Glu104 gave this target site its most distinctive feature: a negative charge on a long helix whose neighboring contact points were mostly greasy, among them Leu94, Leu98, Val101, Leu109, Leu112 and Leu116. The target was an Ead/Ea22-like family protein. Beyond that helix, the site continued through a loop around Ser121 to His128 and onto a second helical stretch carrying Ile132, His135, Ile139 and Ile142.

Target sequence: MTDHAELRRVAALAHPDAEWFIARNLDHPNIDKPAASFIATATPKTVLALLDEIDRLKAENDRLRQGMKGDYDIDAWLDWSKEKERIKAENDALRGSLQAVQAEVDGNLRPLTRDLVNMVSGLKNGSHPNDIYEHCDEIERIIGAALEGGVR

The binder was a 73-residue minibinder. Its helix 1 lay along the greasy stretch, with Arg13 forming a salt bridge to Glu104, and its helix 2 reached the loop and the second stretch.

Starting binder sequence: PDIFDRLFDVLERIVRELLRGLKSSDDDDDSDLVRAIREVIRYLIRIQFFIRDIIRRRRRRRRSDRRRRRRRR

The two are predicted to dock like this:
């Protein structure tokens, strides 16, 4: 019996995007665990799952179009209605996640970045402290624009 | 807890929230919401590398000071 978890692990390591997830030559012990967990969960598994789901839905879309070409069917109408409710619930979940992230950035991340900048004020060369502020600003701009949705 | 531990804990919580949203997302949804989540993740990774770079520089600086005190035979 082939273990699907084993196949998933191998595929994630071989995927081109996995290289940017792997920590480059980390030697700080306190970073390795959280950074590895963050990197491993952020992209390859989600991308693979999304690609599989896209293929499944294309096939289902084709099936629904075939049914509408022939005769209308009450079961098909009910399935369509349930699908619309599922899409709305998923949109609401996406918006809820973005709102929770916005609260975390405002309440926790920004104050910590200020503490970090104060700590490194004596370091020379390398990343400027203001870069981390700009990243926080971009995160909030992106979330704010997405939550506006262009709808009034 | 150490400031670096607190920073990574916050980043991990944020990523988990974003992935939770993506998991409940339907399918070939290429909406502005999904795109926004992907872009936020990219900026979180930049913040993580910024923090790791700071930690590496502080460790290299300490190692360099110890090695400079090595002398001839």
């Amino acid at each position: 019996m082939t273990d699907h978890a084993e196949l998933r692990r191998v595929a994630a390591l071989a995927h081109p995007d996995a290289e940017w997830f792997i920590a480059r030559n980390l030697d700080h012990p306190n970073i390795d665990k959280p950074a590895a967990s963050f990197i491993a969960t952020a992209t390859p598994k989600t991308v693979l799952a999304l690609l599989d789901e896209i293929d499944r839905l294309k096939a289902e879309n084709d099936r629904l179009r075939q049914g509408m070409k022939g005769d209308y069917d009450i079961d098909a109408w009910l399935d369509w209605s349930k699908e619309k409710e599922r899409i709305k619930a998923e949109n609401d979940a996406l918006r809820g996640s973005l709102q929770a992230v916005q609260a975390e950035v405002d309440g926790n991340l920004r104050p910590l970045t200020r503490d970090l900048v104060n700590m490194v004020s004596g370091l020379k060369n390398g990343s400027h402290p203001n870069d981390i502020y700009e990243h926080c600003d971009e995160i909030e701009r992106i979330i704010g624009a997405a939550l506006e949705g262009g709808v009034r | 807890p150490d400031i670096f531990d607190r920073l990574f804990d916050v980043l991990e919580r944020i990523v988990r929230e974003l992935l939770r949203g993506l998991k409940s997302s339907d399918d070939d949804d290429d909406s502005d919401l999904v795109r926004a989540i992907r872009e936020v993740i990219r900026y979180l990774i930049r913040i993580q590398f910024f923090i790791r770079d700071i930690i590496r520089r502080r460790r290299r600086r300490r190692r360099s000071d110890r090695r400079r005190r090595r002398r001839r035979r």

Structures and outcomes alike were computed, not measured: a model generated each interface and a scoring step predicted the effect on binding. Each variant below was compared with the incumbent, the best design so far.

## Ser25Val + Ile37Asn

This pair of replacements was favored by the calculation, and the variant became the incumbent. Residue 25 sat in the binder's loop, where both serine and valine touched target Leu94. Residue 37, on helix 2, had met Leu98 as isoleucine; as asparagine it met Leu94 as well. Valine probably suited greasy Leu94 better than serine did, but the binder also shifted its placement, so the gain belonged to the pair.

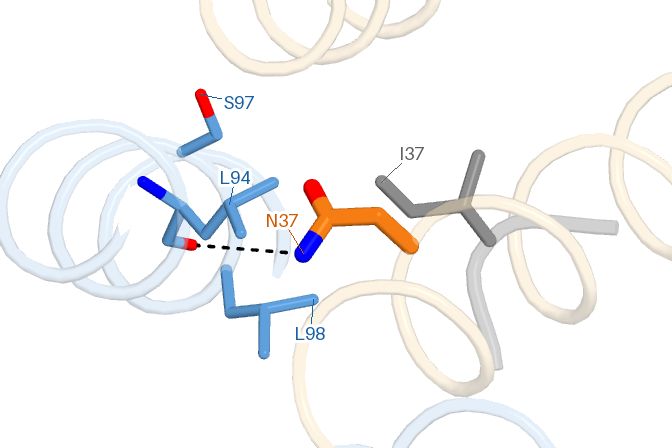
Close-up of Ile37Asn, with the old side chain in gray, the new one in orange and target residues Leu94, Ser97 and Leu98 in blue. These views use one predicted model apiece and draw its polar contacts as dashes; the discussion ignores those that don't recur across predictions.

## Phe8His + Leu11Trp

Predicted binding was far weaker with these two helix 1 replacements, and the incumbent stayed. Phe8 had made no steady target contact, while Leu11 had rested against target Leu109. In the variant, His8 met Phe38 and Thr41, and Trp11 met Phe38 and Ala42 while keeping Leu109. The whole binder had moved. The larger tryptophan may have fitted poorly in the original arrangement, though the two changes were not separated.

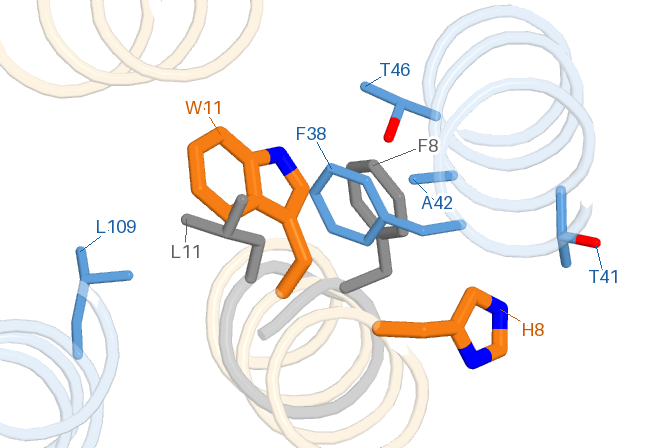
Close-up of Leu11Trp and Phe8His, the old binder laid onto the new pose, with target residues Phe38, Thr41, Ala42, Thr46 and Leu109.

## Ile14Ala + Arg58Phe

Predicted affinity increased, and this variant became the incumbent. On helix 1, Ile14 had touched Val101 and Glu104; the smaller alanine kept only Val101. Near the far end of helix 2, Arg58 had lain against Met119, and phenylalanine covered both Met119 and Val120. An uncharged aromatic ring plausibly suited those two greasy residues better than a charged side chain, but the trial could not say how much each replacement contributed.

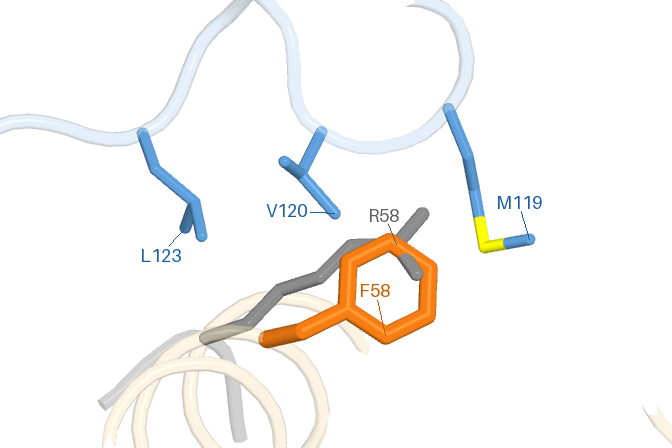
Close-up of Arg58Phe with target residues Met119, Val120 and Leu123.

## Ile51Tyr + Arg56Tyr

Predicted affinity was essentially unchanged, so the incumbent stayed. Ile51, on helix 2, had touched target Ile132. Tyr51 kept that contact, added Leu109 and Leu116, and formed a hydrogen bond with Thr113. Residue 56, on the same helix, had no steady target contact before or after. The richer set of contacts at 51 did not explain the flat result.

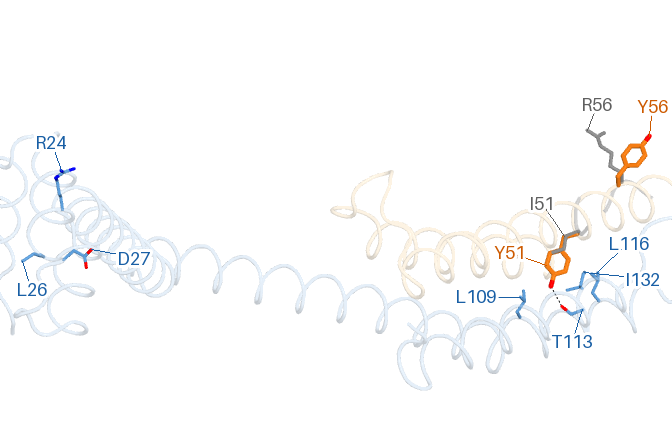
Close-up of Ile51Tyr and Arg56Tyr with target residues Arg24, Leu26, Asp27, Leu109, Thr113, Leu116 and Ile132.

## Leu18Tyr + Asn37Val

This combination was strongly disfavored by the calculation, and the incumbent stayed. Leu18, on helix 1, had rested against Ser97 and Val101. Asn37, on helix 2, had touched Leu94 and Leu98, and its side chain had hydrogen-bonded to the backbone of Leu94. The variant gave no placement reliable enough to read new contacts from. Valine's side chain cannot form a hydrogen bond, which may have mattered, but the bulkier Tyr18 could equally have been at fault.

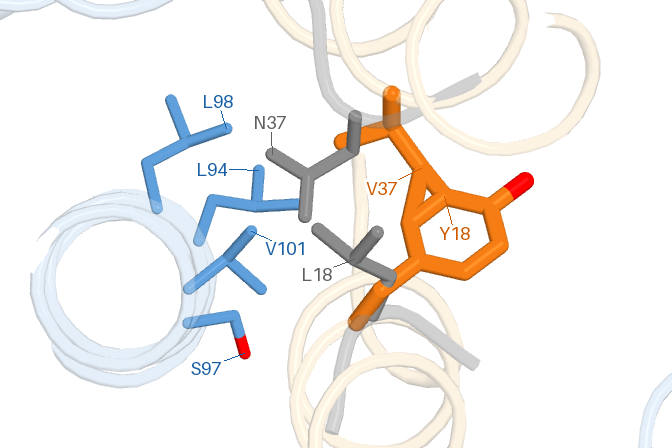
Close-up of Asn37Val and Leu18Tyr, the variant laid onto the earlier design's pose, with target residues Leu94, Ser97, Leu98 and Val101.

## Ile3Asp + Leu22Lys

Predicted binding was far weaker, and the incumbent stayed. Both residues were on helix 1. Ile3 had nestled against Asp115, Leu116 and Met119; Asp3 instead put a negative charge near the target's own Asp115. Lys22 kept only a trace of Leu22's contact with Leu94, and Asn37 lost its hydrogen bond to the Leu94 backbone. Repulsion between the two acids was a likely contributor, though Leu22Lys may have shared the blame.

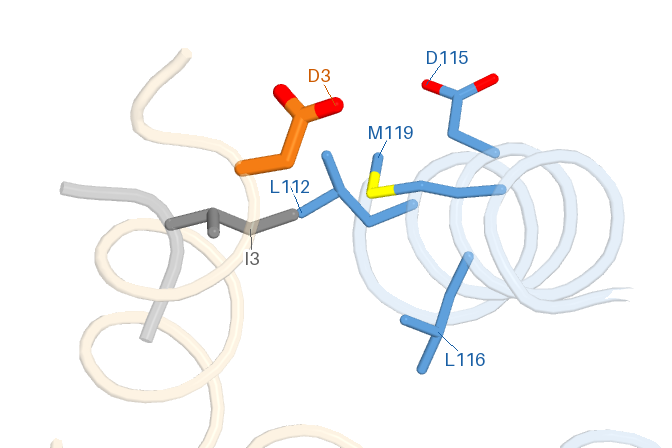
Close-up of Ile3Asp with target residues Leu112, Asp115, Leu116 and Met119.

## Leu7Tyr + Asp26Ser

The calculation saw no real difference, and the incumbent stayed. Leu7, on helix 1, had touched only Leu112. Tyr7 reached Leu109, Leu112, Thr113 and Leu116, and hydrogen-bonded to both the backbone and the side chain of Thr113. Residue 26, in the loop, had no steady target contact in either form. Why so many added contacts brought no predicted gain was not clear from the structure.

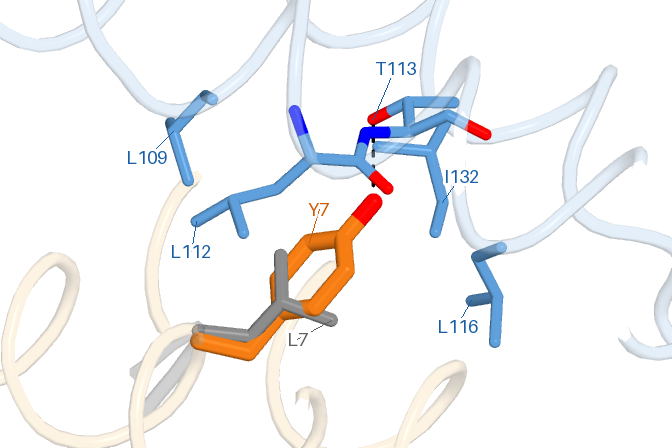
Close-up of Leu7Tyr with target residues Leu109, Leu112, Thr113, Leu116 and Ile132.

## Ala14Tyr + Asp27Glu

Predicted affinity decreased sharply, and the incumbent stayed. Ala14, on helix 1, had touched Val101, while Asp27, in the loop, had made no steady contact. No trustworthy placement came out for the variant, so its new contacts could not be described. Tyrosine is much larger than alanine, and crowding against the target helix was a reasonable suspicion. Asp27Glu kept the same charge and looked the milder change, but it was not tested alone.

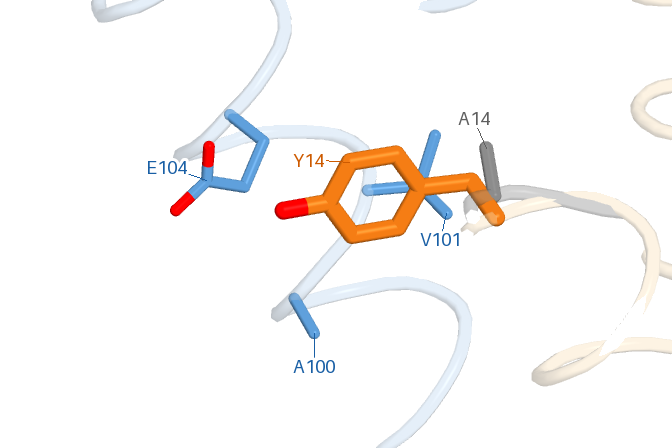
Close-up of Ala14Tyr with target residues Ala100, Val101 and Glu104.

## Arg6Tyr + Asp26Lys

Predicted binding held level, and the incumbent stayed. On helix 1, Arg6 and Tyr6 both lay against target Leu112, so that contact survived the loss of charge. In the loop, Asp26 had touched nothing steadily, whereas Lys26 came near Arg86, another positive charge. Any penalty from that pairing was presumably small or offset, since the overall prediction did not move.

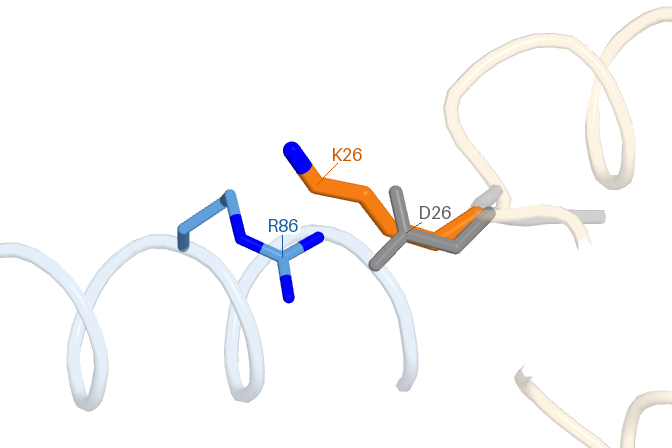
Close-up of Asp26Lys, the old binder laid onto the new pose, with target residue Arg86.

## Arg13Gln + Phe58Gly

This variant was disfavored by the calculation, and the incumbent stayed. Gln13, on helix 1, lost the salt bridge to Glu104 and kept only a faint contact there. On helix 2, Gly58 gave up Phe58's contacts with Met119 and Val120, and nearby Ile54 lost Leu116. Glycine has no side chain with which to cover a greasy surface, a plausible reason for the drop, but here the lost salt bridge was an equally open explanation.

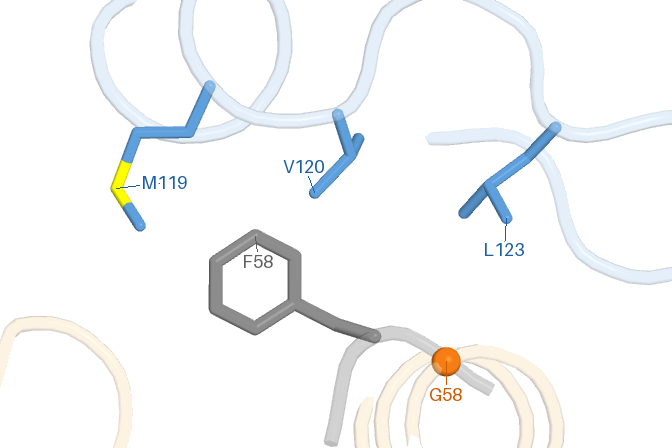
Close-up of Phe58Gly with target residues Met119, Val120 and Leu123.

## Arg13Gln + Arg59Ile

Predicted affinity stayed about where it was, and so did the incumbent. Gln13 again lost the salt bridge to Glu104, this time alongside a change on helix 2 at residue 59, which had no steady target contact as arginine or isoleucine. The binder's placement shifted somewhat. Set beside the previous variant, this suggested that the salt bridge was dispensable in the prediction and that Phe58Gly had caused most of the earlier loss.

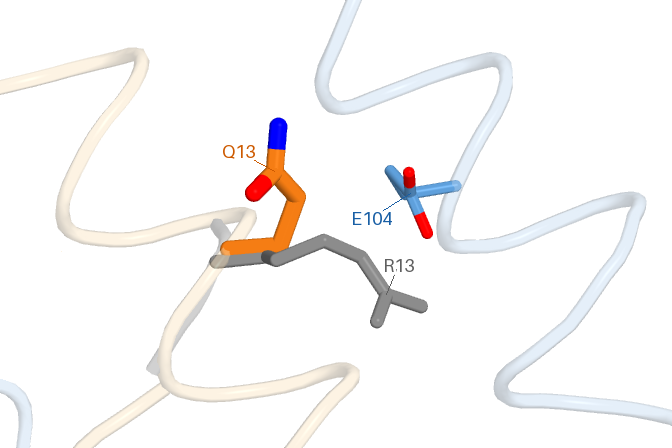
Close-up of Arg13Gln, the old binder laid onto the new pose, with target residue Glu104.

## Leu7Ser + Arg61Met

Predicted binding was far weaker, and the incumbent stayed. Leu7, on helix 1, had touched Leu112. Arg61, on helix 2, had lain over Gly122 and Leu123, with its side chain hydrogen-bonded to the backbone of Gly122. The variant's placement was too uncertain to interpret. Serine is small and polar, a poor match for greasy Leu112, while methionine could not replace arginine's hydrogen bond; the trial left the two losses entangled.

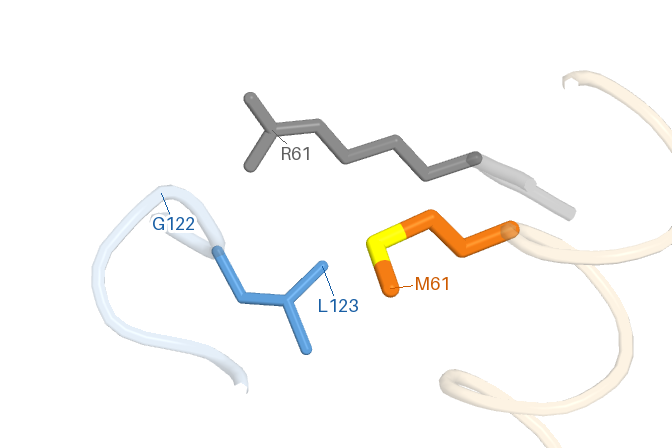
Close-up of Arg61Met with target residues Gly122 and Leu123.

## Glu12Tyr + Arg52Tyr

Nothing much changed in the prediction, and the incumbent stayed. Residue 12, on helix 1, and residue 52, on helix 2, had no steady target contact before or after replacement. Losing a negative charge at one and a positive charge at the other left the interface alone, in keeping with the flat outcome.

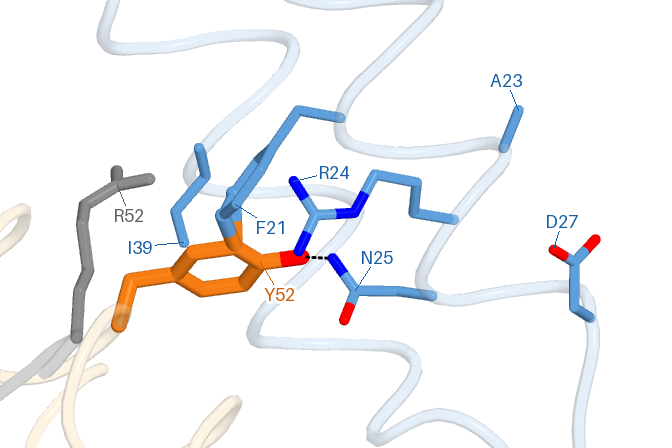
Close-up of Arg52Tyr with target residues Phe21, Ala23, Arg24, Asn25, Asp27 and Ile39.

## Val25Ser + Phe58Leu

The calculation rated this variant level with the incumbent, which stayed. In the loop, Ser25 kept only a slight contact with Leu94. On helix 2, Leu58 held on to Val120 and exchanged Met119 for Leu123, while Ile54 lost Leu116. Leucine is still greasy, which may be why it served at 58 about as well as phenylalanine.

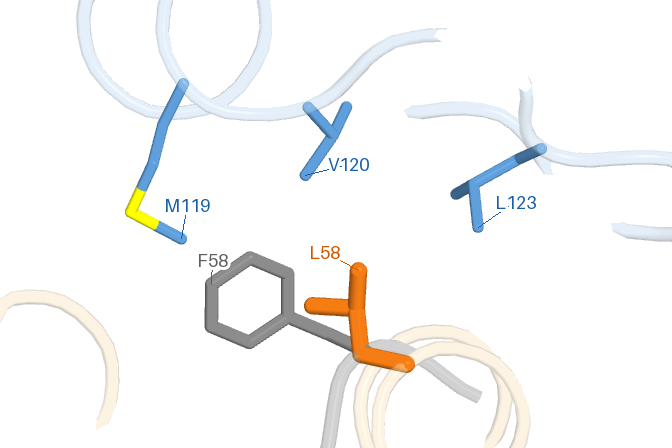
Close-up of Phe58Leu with target residues Met119, Val120 and Leu123.

## Leu7Met + Phe50Ile

Predicted affinity increased, and this variant became the incumbent. On helix 1, Met7 kept Leu112 and added Thr113 and Leu116. On helix 2, Phe50 had touched Asp131, Ile132 and His135; Ile50 kept all three and added Ser127. Both replacements stayed nonpolar while widening their contacts, which fitted the gain, but the credit could not be divided between them.

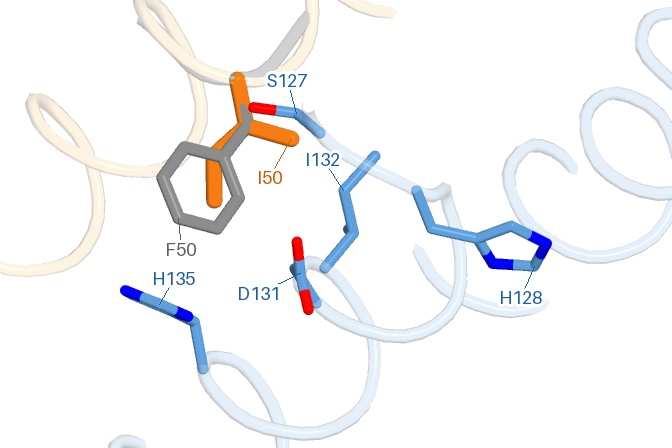
Close-up of Phe50Ile with target residues Ser127, His128, Asp131, Ile132 and His135.

## Tyr43Glu + Ile54Leu

Predicted binding was no stronger or weaker to any meaningful degree, and the incumbent stayed. Both residues were on helix 2. Tyr43 had touched His135, Glu138, Ile139 and Ile142. Glu43 hydrogen-bonded to His135 but sat near the like-charged Glu138 and lost Ile142. Leu54 kept only Pro129 of Ile54's broader contacts, which had included Leu116 and Val120. The contacts alone would have suggested a loss, so the level result went unexplained.

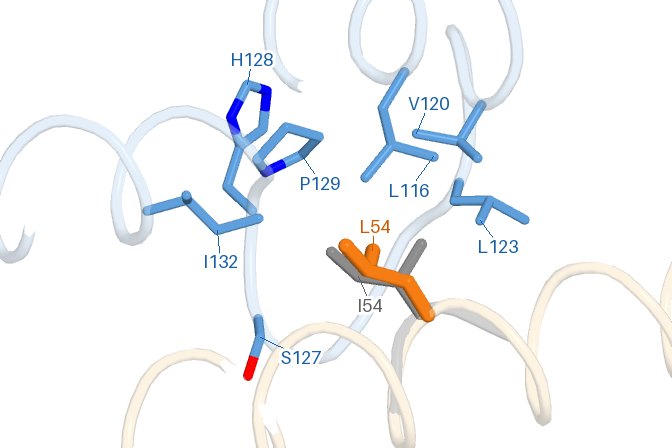
Close-up of Ile54Leu with target residues Leu116, Val120, Leu123, Ser127, His128, Pro129 and Ile132.

## Ala36Phe + Ile50Phe

This variant was strongly disfavored by the calculation, and the incumbent stayed. On helix 2, Ala36 had touched Leu98; the much larger Phe36 turned up against Ile142, Ala145 and Ala146 instead. Phe50 lost His135 and gained His128. Asn37 also lost its hydrogen bond to the Leu94 backbone. Bulk at 36 may have disturbed the neighboring contacts, but the return of phenylalanine at 50 could have contributed.

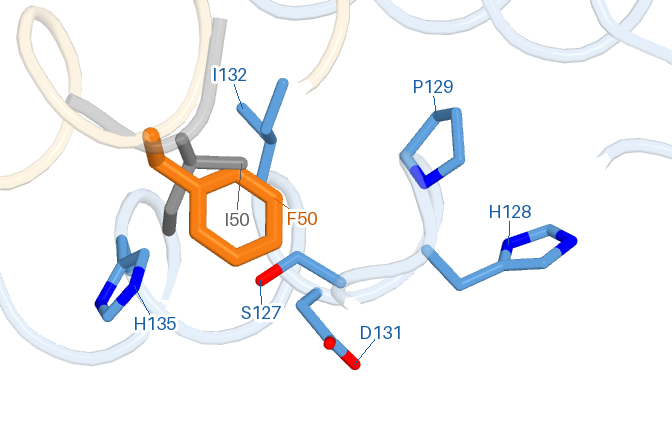
Close-up of Ile50Phe with target residues Ser127, His128, Pro129, Asp131, Ile132 and His135.

## Arg57Glu + Arg61Tyr

Predicted affinity decreased by a wide margin, and the incumbent stayed. At the far end of helix 2, Arg57 had touched Leu123 and Gly126, and its side chain had hydrogen-bonded to the backbones of Lys124 and Ser127. Arg61 had bonded likewise to the backbone of Ser121. Both residues lost those loop contacts, leaving Glu57 only grazing Leu94 and Tyr61 only grazing Ile87 and Asn91, in a shifted placement. Losing the arginines' hydrogen bonds was a likely cause, shared between them.

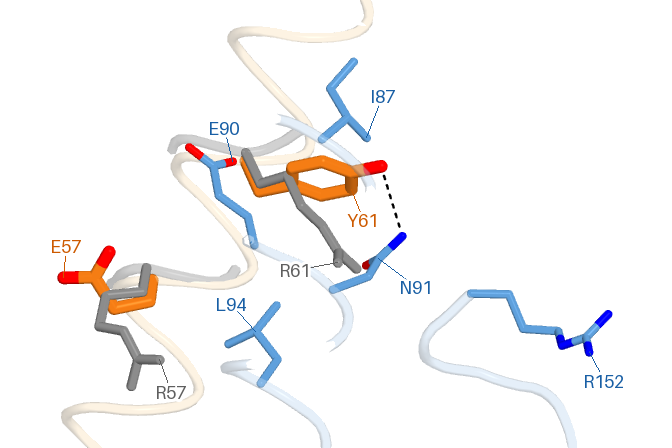
Close-up of Arg57Glu and Arg61Tyr, the old binder laid onto the new pose, with target residues Ile87, Glu90, Asn91, Leu94 and Arg152.

## The best design

The overall best was the Leu7Met + Phe50Ile variant, which also carried Ser25Val, Ile37Asn, Ile14Ala and Arg58Phe. Its predicted binding was far stronger than the starting design's.

Best binder sequence: PDIFDRMFDVLERAVRELLRGLKSVDDDDDSDLVRANREVIRYLIRIQFIIRDIIRRFRRRRRSDRRRRRRRR

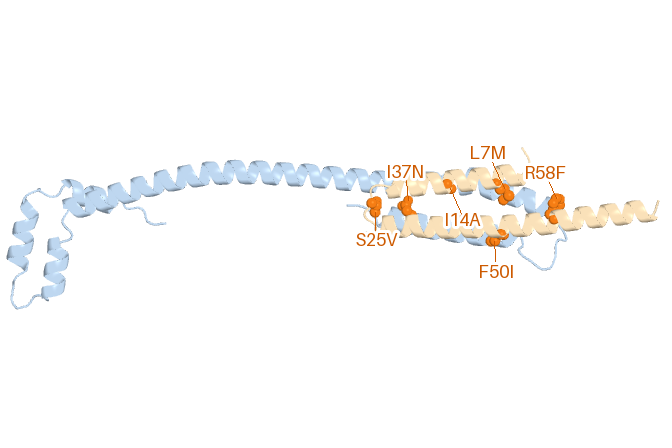
The whole final complex, with the target in pale blue, the binder in pale orange and the side chains that differ from the start as orange spheres.

## What this target wants from a binder

The predictions favor a greasy helix 1 facing Leu112, Leu116 and Val101. Position 7 did best as methionine, tolerated tyrosine, and fared badly as serine alongside a change at 61. Position 3 is best kept nonpolar, away from any acid that would face Asp115. Position 14 favors a small residue: alanine came with a gain, tyrosine with a large loss.

On helix 2, asparagine at 37 can hydrogen-bond to the Leu94 backbone, and it did better than isoleucine or valine, though always alongside another change. Position 36 probably needs to stay small. Isoleucine looks preferable to phenylalanine at 50, again with partners changing too. Position 58 wants a greasy side chain, phenylalanine or leucine, and glycine is best avoided. Arginines at 57 and 61 are worth keeping for their hydrogen bonds to the target's loop, although neither was tested alone.

The salt bridge from Arg13 to Glu104, eye-catching as it is, appears optional. More contacts did not reliably mean stronger predicted binding either, as tyrosine at 7 and at 51 showed. All of this remains a set of predictions until the binding is measured.